Nanobody variants against an Alicyclobacillus cupin domain protein

Target, a cupin domain protein from Alicyclobacillus: MSESYFATSVAWDGRADYDPVFTQLEQLQGFTAAEGVKLHPLFTQNMTLSYATLTPGSVVPMHQHPEEQLSIVLQGRLVFEVGHRREEVGPGGVVAIPGNVPHQVTAGPEPCTVVDVFAPPREGFRVLLAQAEAQAEASAEGRD

Starting nanobody (VHH), numbered sequentially along the chain: EVQLVESGGGLVQAGGSLRLSCVASGIIFGLFLMAWYRQPPGNERDWVATINADETNYADSVKGRFTVSRDNAKNTLYLQMNSLEPEDTATYYCWDFWNDIWGQGTLVTVSS

Predicted structure:
């Protein structure tokens, strides 16, 4: 005897671990992480999303991190080097990067945009975003 | 894998100077976006300085006294600390943004 996969009635108690967020990728605050590379993070409890904008020819330098990563190309064409594989990826392309696998991304001759998602969260993005927001607030108040 | 090892900490009189080093070892792809943090005794880890390519940024509390630099040929990040004050006492950590790794820290104690 199997139970139904779908409940016939479900009540939500109105509680959430954080306030839901509705936004646009282009409205996210960001910071420069390499020449021509800006990252615009959005954090959830268990993930980090990063909207990356890359100027033509810019490079996300070769690196690795424990967090697993999905990369989704929205605009432009980029060369992804992941471990021993090297492939050009265009809009709609998805790259899954296991934790601790070295990877590098090189933007082609046009501006590129990519959405990256990490799990678990990349806490370093939070730190750099907070610094960028604090600097922007100080400049607007004239205390720079 | 990449490892970061800080060194150069110690006991110093107020007004003195120290130079901290952070040596990266293992599979090194370069030091692109690096930072120094410090954790005063019994407190949370605080940002000190960041180096991104040739751009540097500093916390207000250390601006003018501390200088971050790097030597990519030696895979080493430096923090020159001048005019040290007792409130600079902390364990200092280096951090690599792209690789998301921390060193184990080096203790700096500034006596009055």
């Amino acid at each position: 005897m199997s139970e139904s996969y779908f409940a016939t009635s479900v009540a939500w108690d109105g509680r959430a671990d954080y306030d839901p967020v509705f936004t646009q990728l282009e409205q996210l605050q960001g910071f420069t992480a390499a020449e021509g590379v800006k990252l615009h993070p959005l954090f959830t409890q268990n993930m980090t999303l990063s909207y990356a904008t890359l100027t033509p020819g810019s490079v996300v330098p070769m690196h690795q991190h424990p967090e697993e990563q999905l990369s989704i190309v929205l605009q432009g064409r980029l060369v992804f080097e992941v471990g021993h594989r090297r492939e050009e990826v265009g809009p709609g392309g998805v790259v899954a990067i296991p934790g601790n696998v070295p990877h590098q991304v090189t933007a082609g001759p046009e501006p590129c945009t990519v959405v990256d998602v990490f799990a678990p969260p990349r806490e370093g993005f939070r730190v750099l975003l907070a610094q960028a927001e604090a600097q922007a607030e100080a400049s607007a108040e004239g205390r720079d | 894998e990449v490892q970061l090892v800080e060194s150069g900490g110690g006991l110093v009189q107020a007004g003195g100077s120290l130079r901290l080093s952070c040596v990266a070892s293992g599979i090194i792809f370069g030091l692109f976006l690096m930072a120094w943090y410090r954790q005063p005794p019994g407190n949370e880890r605080d940002w000190v300085a960041t180096i991104n390519a040739d751009e540097t940024n500093y916390a207000d509390s250390v601006k003018g006294r501390f200088t971050v630099s790097r030597d990519n040929a030696k895979n080493t990040l430096y923090l020159q600390m001048n005019s040290l004050e007792p409130e600079d006492t902390a364990t200092y950590y280096c951090w690599d943004f792209w690789n998301d790794i921390w060193g184990q820290g080096t203790l700096v104690t500034v006596s009055s």

All structures were predicted, and each effect was judged from the modelled interface, with nothing measured in the lab.

The first variant, Phe97Tyr in the binder's CDR3, ranked worse than the starting design. Phe97 had nestled among the target's hydrophobic Phe31, Leu39, Phe125 and Leu128. Tyrosine kept a backbone hydrogen bond to target Arg122 and lay against Gly124 and Leu128, but lost the rest of that pocket, which may have had no good place for a hydroxyl. The starting design remained the current lead.

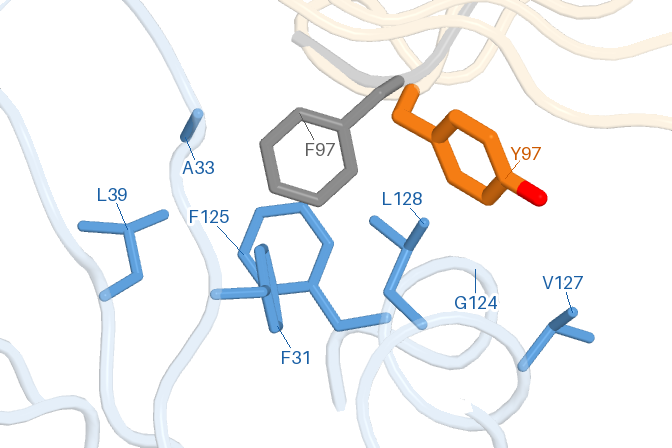
Phe97Tyr, with the old side chain in gray, the new one in orange and target residues including Phe31, Leu39 and Phe125 in blue. Throughout, dashed lines are the polar contacts of just the one model drawn; the text goes by what most predictions agree on, which may be fewer bonds.

Ile28Thr in CDR1 with Asp54Ser in CDR2 left the ranking essentially unchanged. Neither position touched the target consistently before or after, which probably explains the tolerance, although binder Phe29 lost its contact with target His63. The pair was not carried forward.

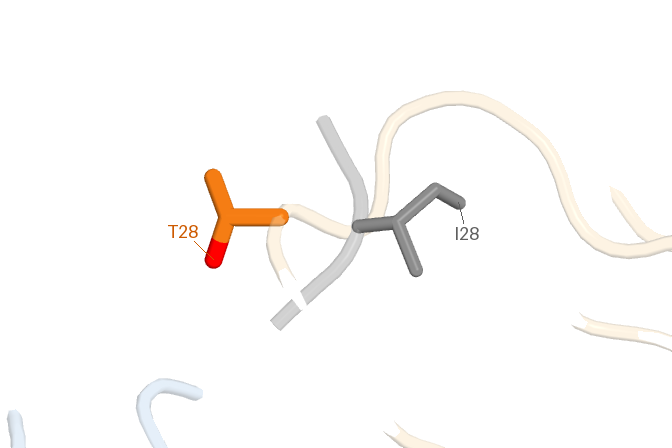
Ile28Thr, with the old binder laid onto the new pose and no target residue near enough to draw.

A variant combining Phe32Ser and Leu33Asn in CDR1 with Asn99Ser in CDR3 was predicted to be damaging. Binder position 32 let go of target Pro61, and position 33 traded packing against target Ala33 and Leu128 for a hydrogen bond to the Ala33 backbone. Binder Asn99 had rested on target His63 and hydrogen-bonded to the Gln64 backbone, whereas serine only grazed that loop. Lost packing was a plausible cause, but no single mutation could be blamed.

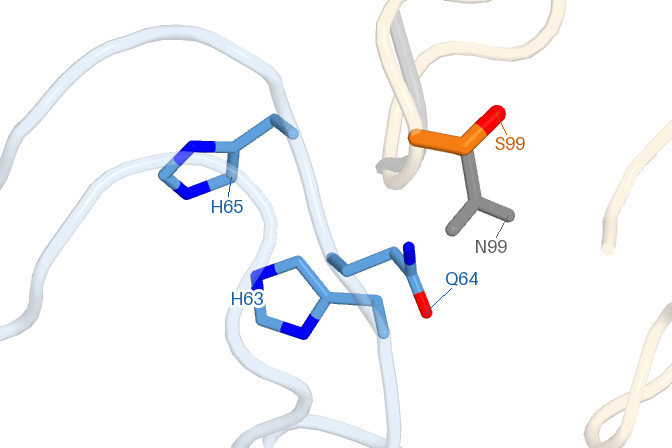
Asn99Ser beside target His63, Gln64 and His65.

With Phe97Asn, Asn99Ser and Asp100Asn, all in CDR3, the design ranked far worse. The binder could no longer be placed reliably, so its new contacts were unknown. The mutations had removed both the ring that filled the hydrophobic pocket and the amide that reached target Gln64, and neutralizing binder Asp100 near the target's acidic Glu67 did not make up for them.

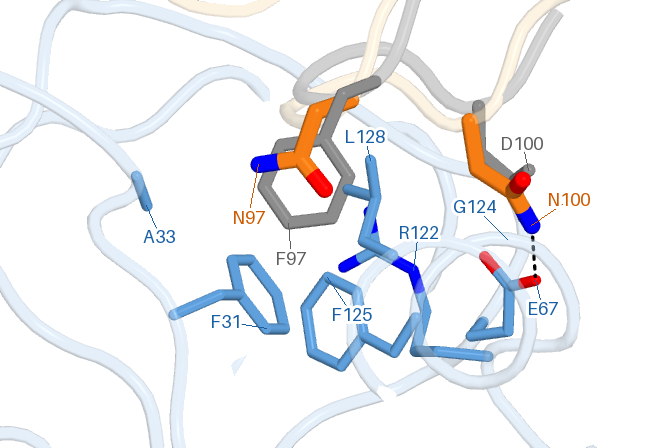
Phe97Asn and Asp100Asn, with target Phe31, Glu67, Arg122 and Phe125.

Asp100Arg on its own ranked worse. It replaced the like-charge pairing with a salt bridge to target Glu67 and added contact with Pro66, but also put a positive charge near target Arg122. Elsewhere, binder Ala53 gained a contact while Phe29, Tyr37 and Trp95 lost packing. The new repulsion or the longer side chain may have outweighed the salt bridge.

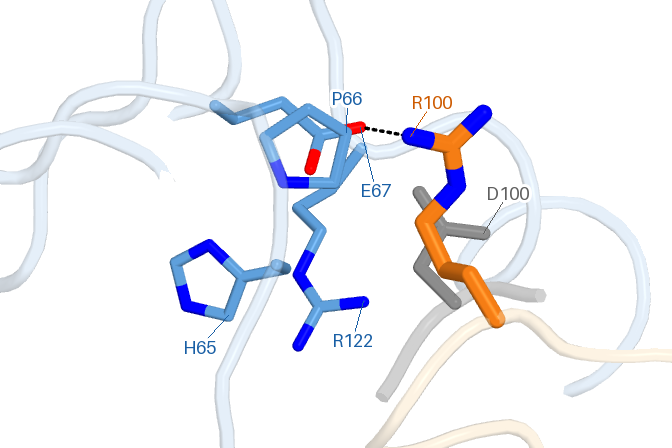
Asp100Arg among target His65, Pro66, Glu67 and Arg122.

Phe29Leu, Asn57His and Phe97Gln, one in each CDR, were together predicted to be severely damaging, and no dependable binding mode emerged. In the current lead, Phe29 had leaned on target Met62, His63 and Pro102, while Asn57 only brushed target Gln135. A polar amide in place of the binder's pocket-filling Phe97 was a likely contributor, though it was not tested alone.

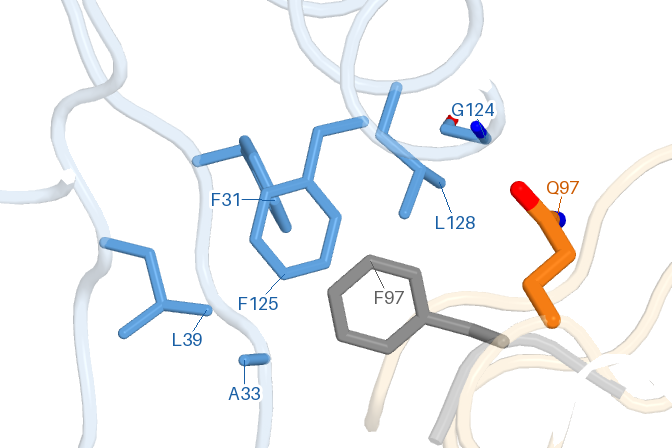
Phe97Gln with target Phe31, Leu39, Phe125 and Leu128.

The CDR1 variant Ile28Thr, Gly30Asn and Phe32Val ranked better and became the current lead. Binder positions 28 and 30, previously without stable contacts, now both engaged: Thr28 lay against target Met62, His63, Gln64 and Pro102, while Asn30 met target Pro61 and hydrogen-bonded to the Met62 backbone. Val32 touched target Ala34 as well as Pro61, and binder Phe29 left the surface that Thr28 took over. Since Ile28Thr had made no such contacts when paired with Asp54Ser, the loop seems to have rearranged with help from the neighboring mutations.

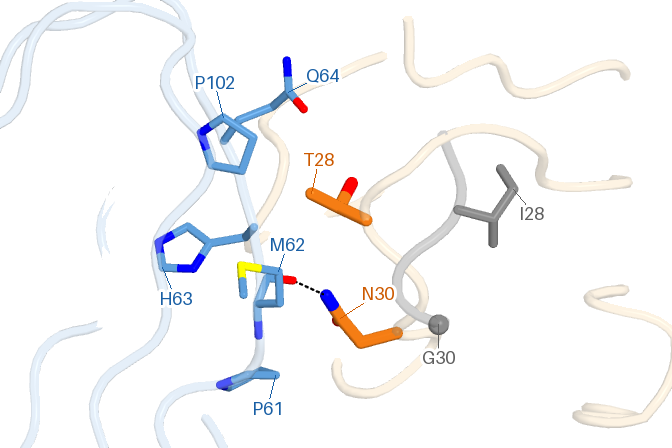
Ile28Thr and Gly30Asn alongside target Pro61 through Gln64 and Pro102.

Trp98Asn in CDR3 ranked far worse than the current lead. The tryptophan had packed against target Ala33, Leu39, Val60, Pro61 and His63, hydrogen-bonding to the Ala33 backbone and, through its own backbone, to Arg122. With asparagine, the binder's position became uncertain. A small amide can donate a hydrogen bond too, but presumably could not replace the broad nonpolar face of the indole.

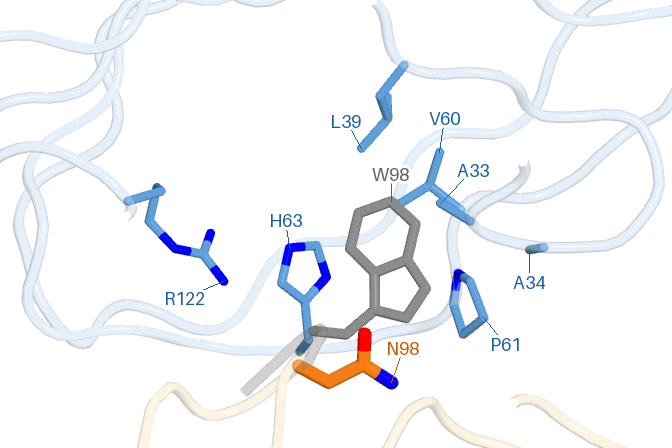
Trp98Asn with target Ala33, Leu39, Val60, Pro61 and His63.

Phe29Ala in CDR1 was predicted to be advantageous and joined the current lead. By this stage neither side chain had a lasting contact with the target, so contacts did not explain the gain. Removing a bulky, now unused ring may have helped the loop settle.

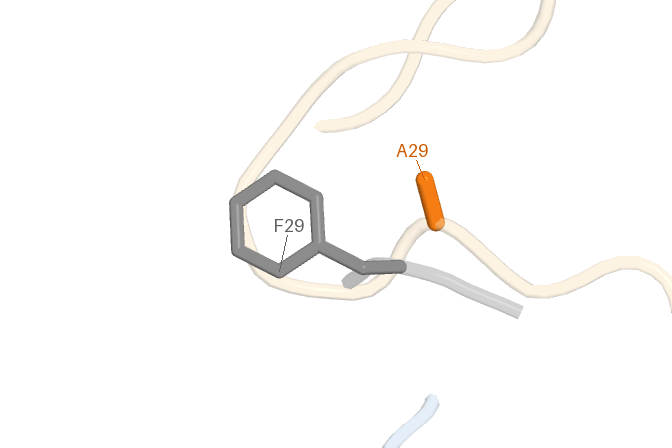
Phe29Ala, with no target residue close enough to be shown.

The Asp100Tyr variant ranked worse. Tyrosine removed the negative charge near target Glu67 and packed against Pro66 and Gly124, but binder Phe97 lost touch with target Phe31 and Leu39, and binder Trp95 with target Gly124. As with arginine, a larger residue here appeared to gain local contacts at the expense of CDR3 packing nearby.

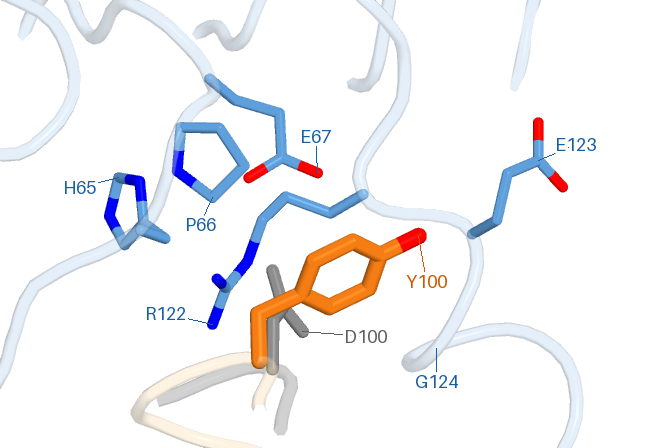
Asp100Tyr near target Pro66, Glu67, Arg122 and Gly124.

Combining Leu33Ile, Asn52Asp and Phe97His was predicted to be highly damaging. Binder Ile33 kept the leucine's partners, but Asp52 in CDR2 lost the asparagine's hydrogen bond to the target Thr32 backbone. The smaller, more polar His97 stayed in the pocket without reaching target Leu39 or Gly124. Binder Thr28 also slipped off target Met62 and His63, and new contacts with the target's helical Val127 and Gln131 did not compensate. Positions 52 and 97 were the likelier causes, but their effects could not be separated.

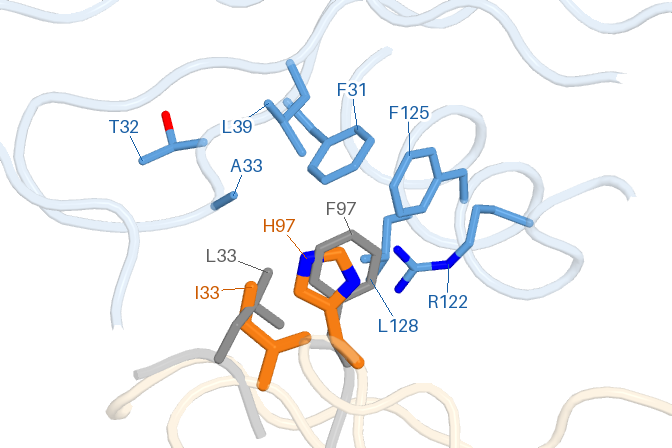
Phe97His and Leu33Ile, with target Phe31, Ala33, Leu39 and Leu128.

Asn52Ile and Asn57Thr, both in CDR2, ranked better and were taken into the current lead. Ile52 exchanged the hydrogen bond to the target Thr32 backbone for packing against target Thr32 and Ala33, while Thr57 gave up a glancing contact with target Gln135. Nonpolar packing at position 52 may therefore have been worth more than the hydrogen bond, although neither mutation was tested alone.

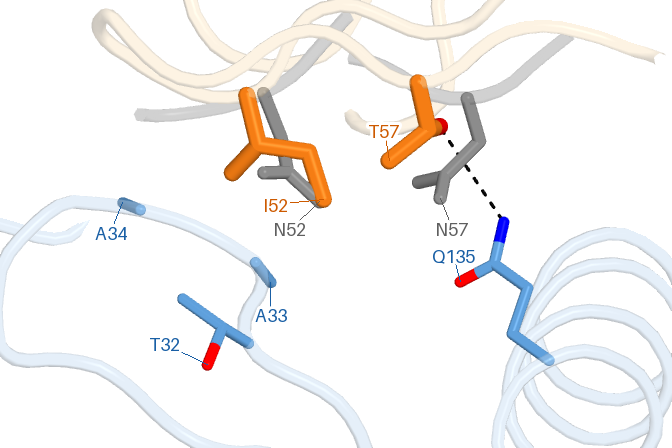
Asn52Ile and Asn57Thr, with target Thr32, Ala33, Ala34 and Gln135.

A variant carrying Leu33Ile, Thr57Asn and Phe97Leu ranked worse. Binder Ile33 again held the same partners, and the restored Asn57 hydrogen-bonded to target Gln135. Leu97 still touched target Gly124, Phe125 and Leu128 but fell short of Phe31 and Leu39, and binder Trp95 lost target Leu128. This suggested that hydrophobicity alone was not enough at position 97, and that the ring's reach and shape mattered too.

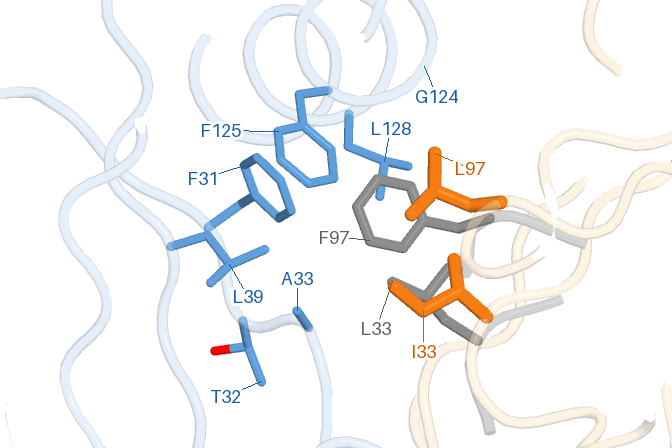
Phe97Leu and Leu33Ile, with target Phe31, Ala33, Leu39 and Phe125.

Pairing Thr28Asp with Asn99Arg ranked far worse. Both original binder residues had packed against target His63 and hydrogen-bonded to Gln64, whereas their charged replacements only skimmed that loop. Binder Asn30 also lost its hold on target Pro61 and Met62. The loop seemed to suit compact, neutral polar groups, perhaps because charges are costly to strip of water without an opposite charge to meet.

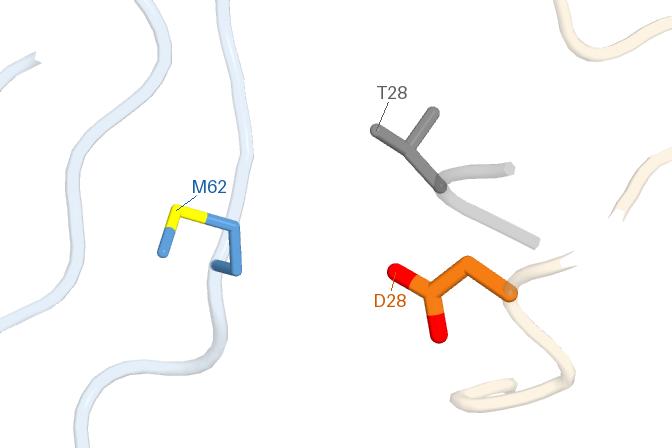
Thr28Asp near target Met62, with the old binder laid onto the new pose.

Phe97Tyr, Trp98Asp and Asp100Phe together were predicted to be very damaging. The binder adopted a different pose, with Tyr97 against target Val79, Glu88 and Gly108, Asp98 just reaching target Arg86, and Phe100 on target Gly57. Replacing the tryptophan with an acid while also altering position 97 probably left CDR3 unable to anchor at its original hydrophobic site.

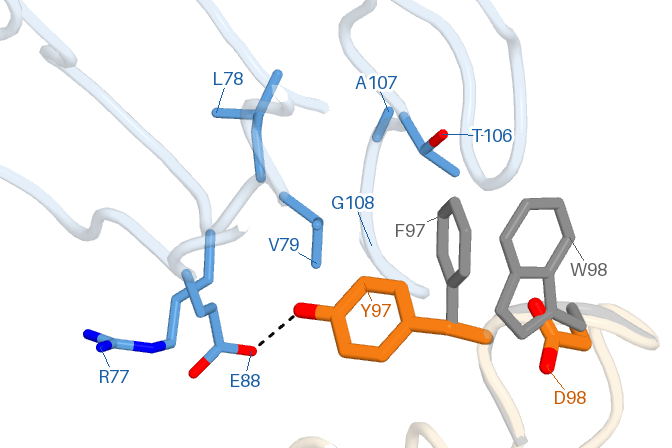
Phe97Tyr and Trp98Asp near target Val79, Glu88 and Gly108, with the old binder laid onto the new pose.

As a single mutation, Phe97Asn ranked worse. Asparagine kept the backbone hydrogen bond to target Arg122 and the contact with Leu128, and added a hydrogen bond to the Gly124 backbone. That apparently did not repay the packing lost against target Phe31, Leu39 and Phe125, and the current lead stayed in place.

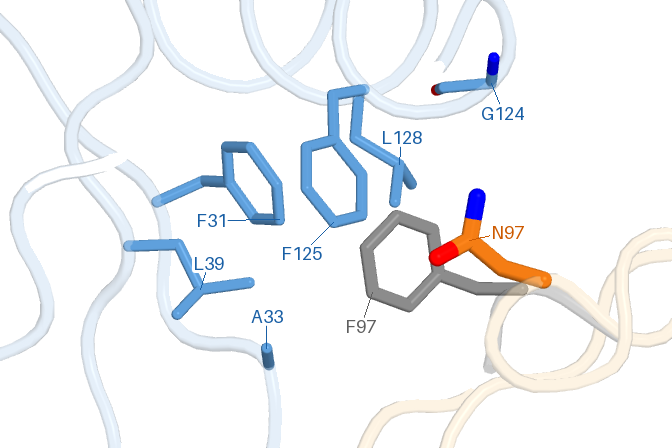
Phe97Asn with target Phe31, Leu39, Gly124, Phe125 and Leu128.

The best design overall carried Ile28Thr, Phe29Ala, Gly30Asn, Phe32Val, Asn52Ile and Asn57Thr. It ranked far better than the starting nanobody, and its interface was predicted with confidence.

Final design: EVQLVESGGGLVQAGGSLRLSCVASGITANLVLMAWYRQPPGNERDWVATIIADETTYADSVKGRFTVSRDNAKNTLYLQMNSLEPEDTATYYCWDFWNDIWGQGTLVTVSS

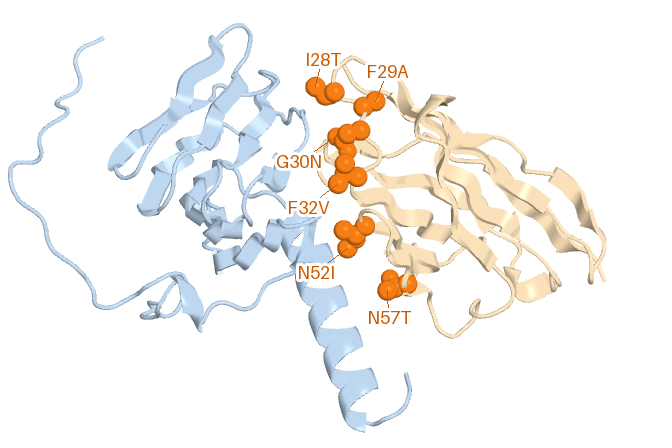
The whole final complex, with the target in pale blue, the binder in pale orange and side chains that differ from the start as orange spheres.

The predictions favored a binder anchored by an aromatic pair in CDR3: Phe97 in the pocket formed by target Phe31, Leu39, Phe125 and Leu128, and Trp98 spanning target Ala33, Val60, Pro61 and His63. Along the target loop from Pro61 to Gln64, they favored compact, neutral hydrogen-bonding side chains, namely binder Thr28, Asn30 and Asn99, with a small residue at position 29 once Thr28 had engaged. Nonpolar binder Val32, Leu33 and Ile52 covered the target strand from Thr32 to Ala34, though support for these came only from combined mutations. Binder Trp47, Thr50 and Trp95 met the target's helical residues but were never varied.

The changes to avoid, by these predictions, were replacements of binder Phe97 or Trp98, even the conservative Phe97Tyr, along with the paired charges at positions 28 and 99 and bulky residues at position 100. Binder Asp100 was preferred to arginine or tyrosine despite lying near target Glu67, a reminder that an attractive local contact can cost packing elsewhere.